Mutations in an antibody Fv modelled against ribosomal protein eL33A

A tyrosine in a loop near the C-terminus of large ribosomal subunit protein eL33A lies where the heavy and light chains of a designed antibody Fv meet. Nothing here is measured: the structures and the effects on binding are all computed.

Target: MPAQGHRLYVKAKHLSFQRSKHVIHPGTSLVKIEGCDSKEEAQFYLGKRICFVYKSNKPVRGSKIRVIWGTVSRPHGNSGVVRARFTHNLPPKTFGASLRVMLYPSNV

Starting design: VH: QVQLVQSGAEVKKPGASVKVSCKASGYTFTDYVLNWVRQAPGQGLEWMGEIDPELGDTYYDEKFQGRVTMTRDTSISTAYMELSRLRSDDTAVYYCARINPTTGLSLDYWGQGTTVTVSS VL: DIQMTQSPSFLSASVGDRVTITCRASQSILFPLAWYQQKPEKAPKRLIYKMKRLASGVPSRFSGSGSGTEFTLTISSLQPEDFATYYCQQSYSRKQTFGQGTKLEIK

The predicted pose of the binder on its target:
Amino acid sequence: MPAQGHRLYVKAKHLSFQRSKHVIHPGTSLVKIEGCDSKEEAQFYLGKRICFVYKSNKPVRGSKIRVIWGTVSRPHGNSGVVRARFTHNLPPKTFGASLRVMLYPSNV
Amino acid sequence: QVQLVQSGAEVKKPGASVKVSCKASGYTFTDYVLNWVRQAPGQGLEWMGEIDPELGDTYYDEKFQGRVTMTRDTSISTAYMELSRLRSDDTAVYYCARINPTTGLSLDYWGQGTTVTVSS
Amino acid sequence: DIQMTQSPSFLSASVGDRVTITCRASQSILFPLAWYQQKPEKAPKRLIYKMKRLASGVPSRFSGSGSGTEFTLTISSLQPEDFATYYCQQSYSRKQTFGQGTKLEIK
């Protein structure tokens, strides 16, 4: 589960890492947000928190559920794809994996 | 195919409580947050709050804080709204409606409404 | 809280007219704005979401536009079945709010 509090989120898909010329930037991911189909619509999601939730074999604090947090940073192109920066690079095996974009901040 | 079917009309006295149900079908109940919205006779729509059926978490409008309780039973895909210490100005039609996160959190499907009449 | 103010509160128009209903927000909101149609004794029906996207099954004579604090619903050629009350709704904030409604009567 994402960290504390009640949260509304929308599903998203990890497409790839950002590239420039011959360089891959694994700290920046390209993300397709479900229902986000234009650059104009992407504006709503900028600055929203995003996470990848996965299960690990080793428990931490009694839980095998792990979360990598990130932030939606800017639009990518005109078809609604966004860039997201994560605190830890997402593994390449997560291409096509489900992500969660938090629609509201916590009210704590 | 998505349907939200609400319980029948209720007549209550001031000071009582009412519990309205909203049974969902045609979709995965735990994937969508539900809103409760009411409408007094001849008036507009008033947002009451929401419930996340996956976690059971709620968020209420201040106006109803302390009087409203929203719950759900995931085994029968049903959400509930209970309003306590009823007064005559709680007379209204109460709707459940589904939030669609892919459409900017619009309310894409609505229940048929439940009329609650509070009369002394 | 974000207040939504609709104008006009009441509108009378003839079949075939172009009508515009305005919704003004008390602060800037982005695109999470929706429009609903409610006929007497019925639940509201979503017309427009994300400010300008037409909901499935809604006639193309309905359109939405706006930005910042001012949003409009337009019916390009009014039909007899469009007699209803219309509400805007913002979902930019967690506490969602509706406009007070615009009652549209057909002459």
């Amino acid at each position: 589960m994402p960290a504390q509090g009640h949260r509304l989120y929308v599903k998203a898909k990890h497409l790839s890492f950002q590239r420039s010329k011959h360089v891959i930037h694994p700290g920046t991911s390209l993300v397709k947000i479900e229902g986000c189909d234009s650059k104009e619509e992407a504006q709503f999601y900028l600055g929203k928190r995003i996470c990848f939730v996965y299960k690990s074999n080793k428990p931490v604090r009694g839980s095998k559920i792990r979360v990598i947090w990130g932030t939606v940073s800017r639009p990518h192109g005109n078809s609604g794809v966004v860039r997201a920066r994560f605190t830890h690079n997402l593994p390449p095996k997560t291409f096509g994996a489900s992500l969660r974009v938090m629609l509201y901040p916590s009210n704590v | 195919q998505v349907q939200l079917v609400q319980s029948g009309a209720e007549v209550k006295k001031p000071g009582a409580s009412v519990k309205v149900s909203c049974k969902a079908s045609g979709y995965t109940f735990t994937d969508y947050v539900l809103n409760w919205v009411r409408q007094a006779p001849g008036q507009g729509l008033e947002w009451m709050g929401e419930i996340d059926p996956e976690l059971g978490d709620t968020y209420y409008d201040e106006k109803f804080q302390g009087r409203v309780t929203m719950t759900r039973d995931t085994s029968i895909s049903t959400a509930y709204m209970e309003l306590s210490r009823l007064r005559s100005d709680d007379t209204a039609v109460y709707y459940c409606a589904r939030i669609n996160p892919t459409t900017g959190l619009s309310l894409d499907y609505w229940g048929q409404g439940t009329t609650v009449t509070v009369s002394s | 809280d974000i207040q939504m103010t609709q104008s006009p509160s009441f509108l009378s128009a003839s079949v075939g007219d172009r009508v515009t209903i305005t919704c003004r927000a008390s602060q800037s909101i982005l695109f999470p704005l929706a429009w609903y149609q409610q006929k007497p004794e019925k639940a509201p029906k979503r017309l427009i979401y994300k400010m300008k996207r037409l909901a499935s099954g809604v006639p193309s004579r309905f359109s939405g536009s706006g930005s910042g604090t001012e949003f409009t619903l337009t019916i390009s050629s009014l039909q007899p079945e469009d007699f209803a009350t219309y509400y805007c709704q913002q979902s930019y904030s967690r506490k969602q709010t509706f406009g007070q409604g615009t009652k549209l009567e057909i002459k």

Numbering is sequential along each chain and follows no antibody scheme. The tyrosine, target Tyr104, hydrogen-bonds to the backbone of CDR-L3. CDR-H3 lies against target Leu8, Val10 and Leu103, CDR-H2 faces target His6, and CDR-L1 rests on the helix carrying target Phe44. Light-chain Lys50 and Arg53 face the acidic target residues Asp37 and Glu41. Each step modifies the working design, the best so far.

Step 1 makes heavy-chain P101V in CDR-H3, where the proline touches target Val10. If this mutation is made, binding is predicted to be better, and it enters the working design. The valine keeps that contact and also reaches target Leu103, so its branched side chain probably fits this hydrophobic patch more fully. Around target His6, heavy-chain Asp52 gains a hydrogen bond and heavy-chain Leu55 a contact, while light-chain Arg94 lets go.

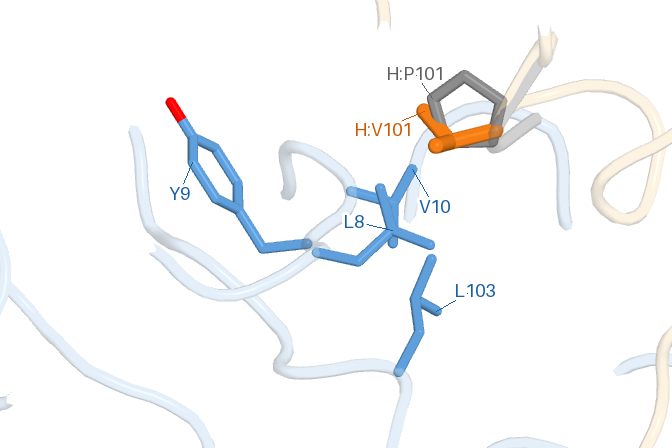
Heavy-chain P101V, with the old side chain in gray, the new one in orange, and target Leu8, Tyr9, Val10 and Leu103 in blue. Throughout, dashed lines are the polar contacts of just the one model drawn; the text follows the consensus of the predictions, so the two can differ.

Step 2 is heavy-chain T102V + light-chain M51A. The CDR-H3 threonine rests against target Glu34, and the CDR-L2 methionine has no lasting contact. In effect, the pair leaves predicted binding as it was, and it is not kept. The valine still touches target Glu34 and the alanine stays off the interface, suggesting that neither the threonine hydroxyl nor the methionine's bulk is essential.

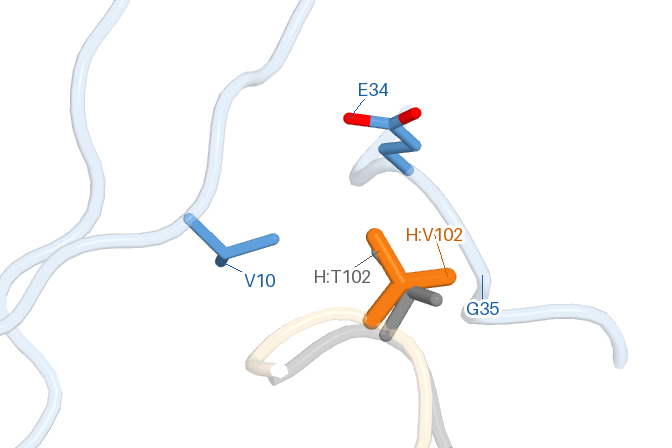
Heavy-chain T102V with target Val10, Glu34 and Gly35.

Step 3 is heavy-chain D52N + light-chain R94E. The CDR-H2 aspartate hydrogen-bonds to target His6, and the CDR-L3 arginine lies against target Tyr104. The prediction: a better binder, which becomes the working design. The asparagine only grazes target His6 and Arg7, the glutamate stays against target Tyr104, and heavy-chain Leu105 now reaches target Phe44. That added packing may help, as may a more negative binder facing a target rich in basic residues, but neither mutation can be credited alone.

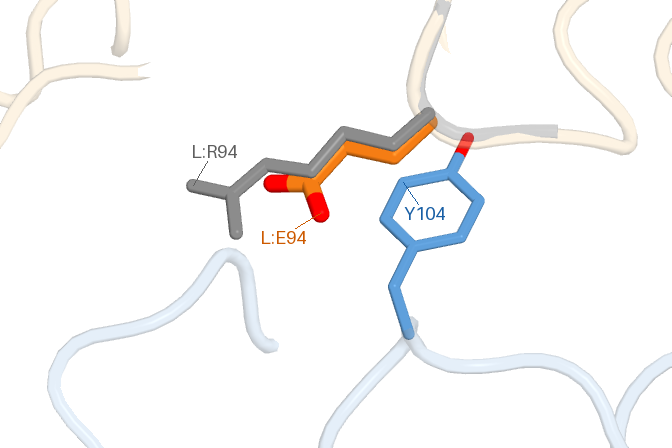
Light-chain R94E with target Tyr104.

Step 4 is light-chain F31Y + S93T. The CDR-L1 phenylalanine contacts target Glu41, Phe44 and Tyr45, and the CDR-L3 serine brushes target Tyr104. For this variant, the modelled strength of binding persists, and the working design stands. The tyrosine retains only target Glu41, while the threonine is as peripheral as the serine. The exact seating of this ring seems to matter little.

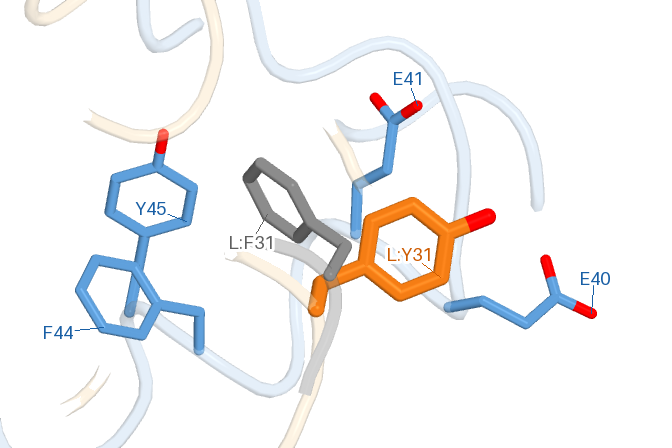
Light-chain F31Y with target Glu40, Glu41, Phe44 and Tyr45.

Step 5 is heavy-chain T102H + light-chain F31Y, replacing the threonine on target Glu34 and the phenylalanine on the target helix. The binder bearing both is predicted to underperform the working design and is dropped. The histidine hydrogen-bonds to target Glu34 and touches target Gly35, and the tyrosine again contacts only target Glu41. Since step 4 tolerates the tyrosine, the bulkier histidine is the likelier cause, although its contacts do not explain the loss.

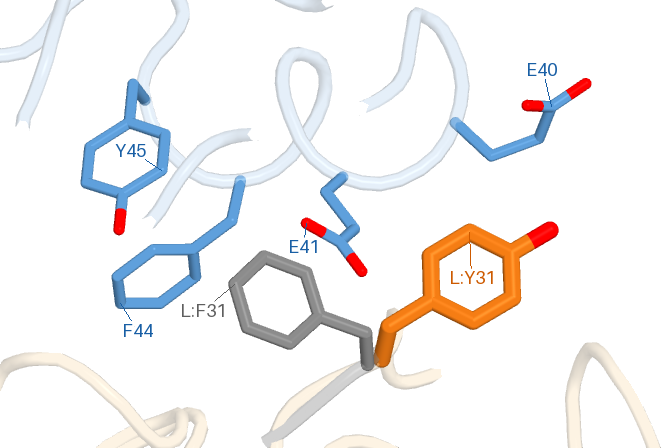
Light-chain F31Y beside target Glu40, Glu41, Phe44 and Tyr45.

Step 6 is heavy-chain D57G + T58A in CDR-H2, where the aspartate touches target His6 and the threonine has no stable partner. If both are made, binding is expected to be comparable, so neither is retained. The glycine forms a backbone-to-backbone hydrogen bond with target Gly5, and the alanine skims target His6. The loop apparently trades one modest interaction for another.

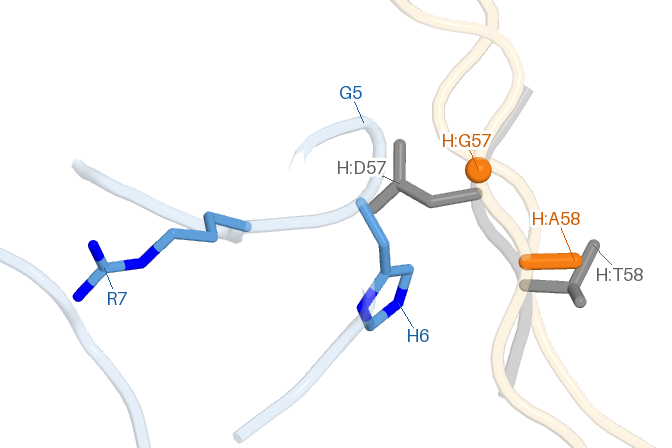
Heavy-chain D57G + T58A with target Gly5, His6 and Arg7.

Step 7 is heavy-chain E54R + light-chain S93G. The CDR-H2 glutamate just reaches target Tyr9, and the serine is in slight contact with target Tyr104. What the pair does is reduce predicted binding, and it is discarded. The arginine finds no lasting partner, the glycine grazes target Tyr104, Ser106 and Val108, and heavy-chain Leu105 loses target Phe44 and Leu103. Added positive charge or a looser CDR-L3 could disturb this hydrophobic packing, and the two cannot be separated here.

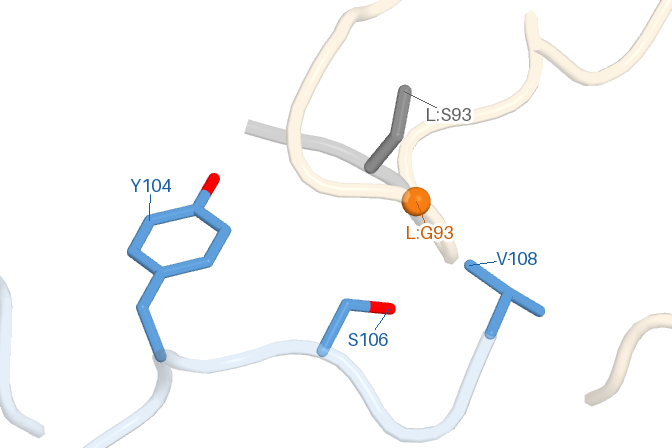
Light-chain S93G with target Tyr104, Ser106 and Val108.

Step 8 is light-chain P32L + S91G. The CDR-L1 proline sits against target Phe44, and the CDR-L3 serine hydrogen-bonds through its backbone to target Tyr104. For this variant, the computed strength of binding grows, and both mutations are carried forward. The new residues keep the same partners, while hydrogen bonds appear between the light-chain Tyr92 backbone and target Tyr104, and between heavy-chain Asn52 and the target Arg7 backbone. Leucine may cover the phenylalanine ring better while glycine lets CDR-L3 settle, but the gain belongs to the pair.

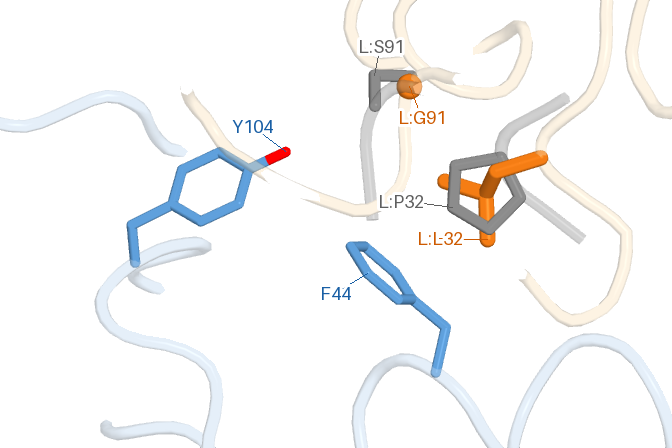
Light-chain P32L + S91G with target Phe44 and Tyr104.

Step 9 makes light-chain Y92T in CDR-L3, where the tyrosine leans on target Phe44 and its backbone bonds to target Tyr104. The prediction: a far worse binder, which is set aside. The threonine loses both interactions and touches target Val108 instead. Heavy-chain Leu105 also parts from target Leu8 and Phe44, and heavy-chain Asp57 loses a hydrogen bond to the target Arg7 backbone. A short side chain probably cannot replace the aromatic packing, and the disturbance seems to spread to both chains.

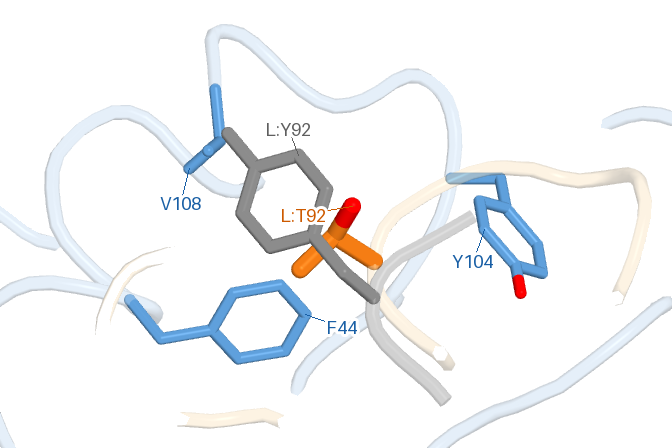
Light-chain Y92T with target Phe44, Tyr104 and Val108.

Step 10 applies light-chain F31Y + S93T to the present working design, whose phenylalanine touches target Glu41 and Phe44 and whose serine grazes target Tyr104. The binder bearing them is predicted to perform like the working design and does not replace it. The tyrosine keeps both contacts and hydrogen-bonds to the target Glu41 backbone. Losses elsewhere may offset this: the salt bridge from light-chain Lys50 to target Asp37, and the backbone bond from light-chain Tyr92 to target Tyr104.

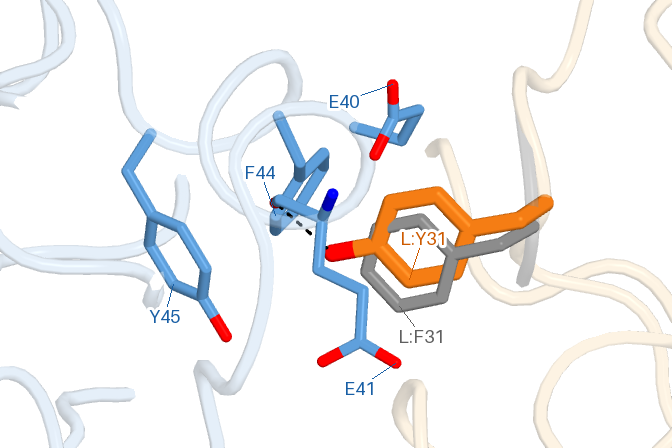
Light-chain F31Y near target Glu40, Glu41, Phe44 and Tyr45.

Step 11 is heavy-chain L107F + light-chain S93T. The CDR-H3 leucine has no persistent target contact, and the serine brushes target Tyr104. If both are made, modelled binding is comparable, and neither is adopted. The phenylalanine likewise stays off the target. The threonine backbone bonds to target Tyr104 while that of light-chain Tyr92 ceases to, which looks like an even exchange.

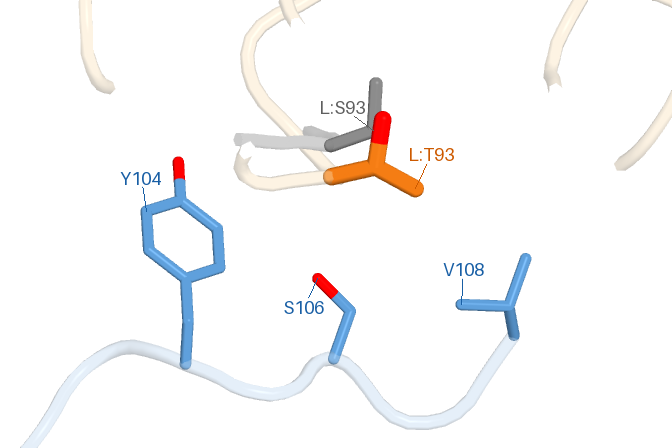
Light-chain S93T with target Tyr104, Ser106 and Val108.

Step 12 is heavy-chain T58A + light-chain S93T, changing a threonine with no firm contact and the serine at the edge of target Tyr104. Their effect is to leave predicted binding as it was, and the working design is unchanged. Neither replacement engages the target further, which may explain the indifference, even though heavy-chain Asp57 and light-chain Tyr92 lose their hydrogen bonds to it.

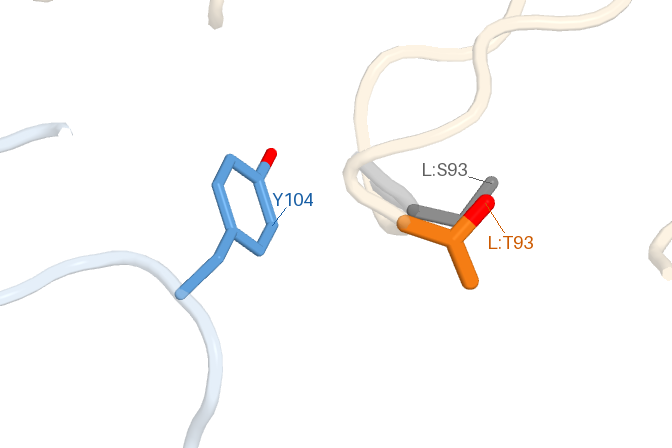
Light-chain S93T with target Tyr104.

Step 13 is heavy-chain D57G + T103Q. The aspartate hydrogen-bonds to the target Arg7 backbone, and the CDR-H3 threonine has no regular partner. The prediction: no real change in binding, so the pair is left behind. The glycine only skims target Gly5 and His6, and the glutamine does not engage. The aspartate's hydrogen bond therefore appears dispensable.

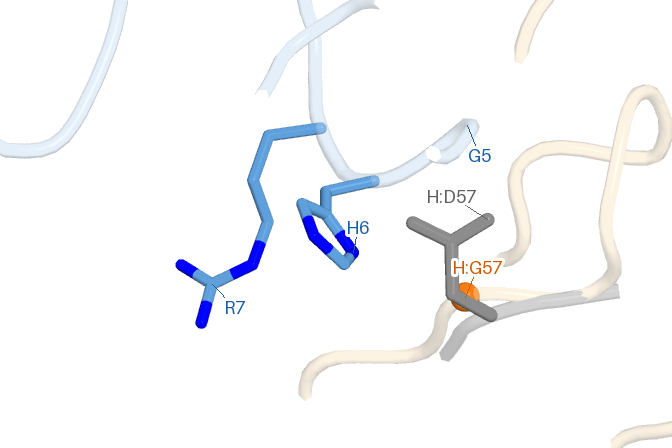
Heavy-chain D57G with target Gly5, His6 and Arg7.

Step 14 is heavy-chain T58A + light-chain F31Y, replacing the unengaged threonine and the phenylalanine on target Glu41 and Phe44. For this variant, the expected strength of binding holds level, and neither mutation is kept. The alanine stays clear of the target, and the tyrosine adds its bond to the target Glu41 backbone. The losses of step 10 recur, joined by the heavy-chain Asp57 hydrogen bond, and may cancel any benefit.

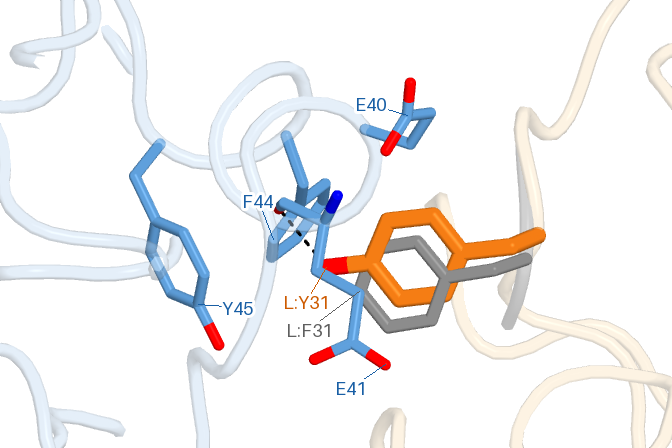
Light-chain F31Y alongside target Glu40, Glu41, Phe44 and Tyr45.

Step 15 makes light-chain F31Y alone, at the ring touching target Glu41 and Phe44. The binder bearing it is predicted to match the working design, which stays in place. The gained hydrogen bond and the losses are those of step 10. With the mutation isolated, the hydroxyl appears to rearrange polar contacts without net benefit.

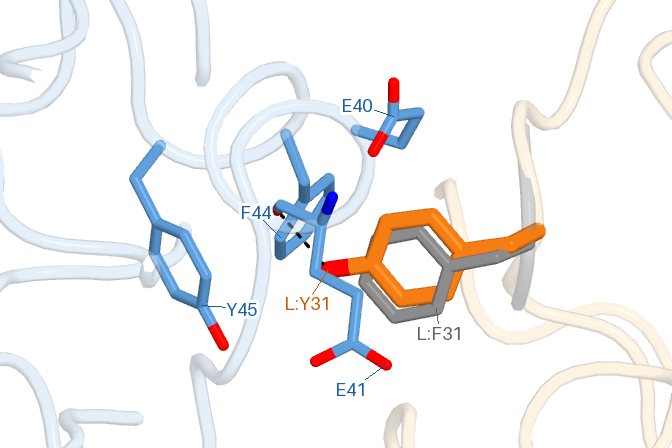
Light-chain F31Y with target Glu40, Glu41, Phe44 and Tyr45.

Step 16 makes heavy-chain D57E, lengthening the side chain that bonds to the target Arg7 backbone. If it is made, binding is predicted to be comparable, and it is not carried forward. The glutamate rests against target Arg7 without that bond. As glycine is also tolerated, this position probably contributes little.

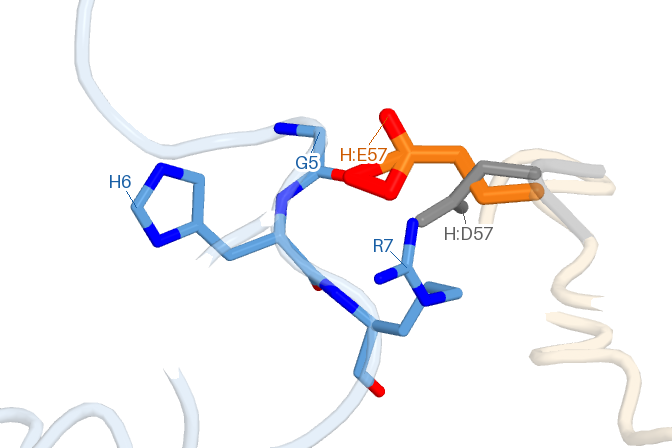
Heavy-chain D57E with target Gly5, His6 and Arg7.

The best design overall is that of step 8, carrying heavy-chain D52N + P101V and light-chain P32L + S91G + R94E. It is predicted to bind far better than the starting design, and its interface is modelled with confidence.

Final design: VH: QVQLVQSGAEVKKPGASVKVSCKASGYTFTDYVLNWVRQAPGQGLEWMGEINPELGDTYYDEKFQGRVTMTRDTSISTAYMELSRLRSDDTAVYYCARINVTTGLSLDYWGQGTTVTVSS VL: DIQMTQSPSFLSASVGDRVTITCRASQSILFLLAWYQQKPEKAPKRLIYKMKRLASGVPSRFSGSGSGTEFTLTISSLQPEDFATYYCQQGYSEKQTFGQGTKLEIK

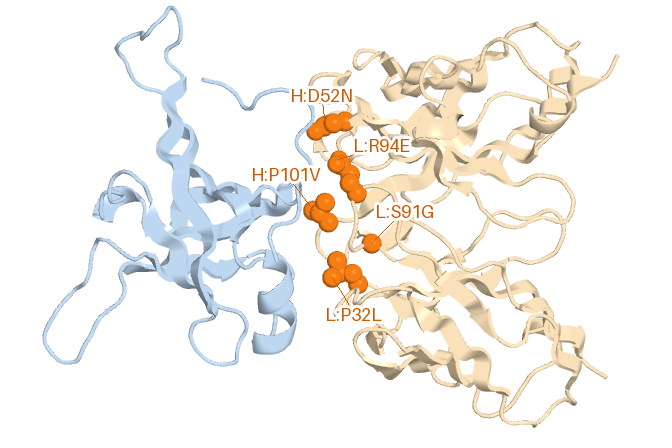
The final complex, with the target in pale blue, the binder in pale orange, and side chains that differ from the start as orange spheres.

The predictions favor hydrophobic cover of target Phe44 and of the patch formed by target Leu8, Val10 and Leu103. Light-chain Tyr92 is the clearest requirement, joined on target Phe44 by light-chain Leu30, Leu32 and either phenylalanine or tyrosine at light-chain position 31. Valine suits heavy-chain position 101 better than proline, and heavy-chain Leu105 links target Leu8, Phe44 and Tyr104.

Around this core, the favored design holds target Tyr104 with the backbone of light-chain Gly91 and Tyr92, places light-chain Glu94 beside it, and offers neutral heavy-chain Asn52 to the target Arg7 backbone. Basic light-chain Lys50 and Arg53 pair with target Asp37 and Glu41. These basic residues, light-chain Leu30 and heavy-chain Leu105 are never mutated, so their roles are inferred from contacts, and the retained mutations other than heavy-chain P101V are supported only as pairs.

The predictions argue most strongly against shortening light-chain Tyr92 to threonine. Less certainly, they disfavor histidine at heavy-chain position 102, and arginine at heavy-chain position 54 combined with glycine at light-chain position 93. Hydrogen bonds gained at light-chain positions 31 and 93 or heavy-chain position 57 bring no predicted advantage.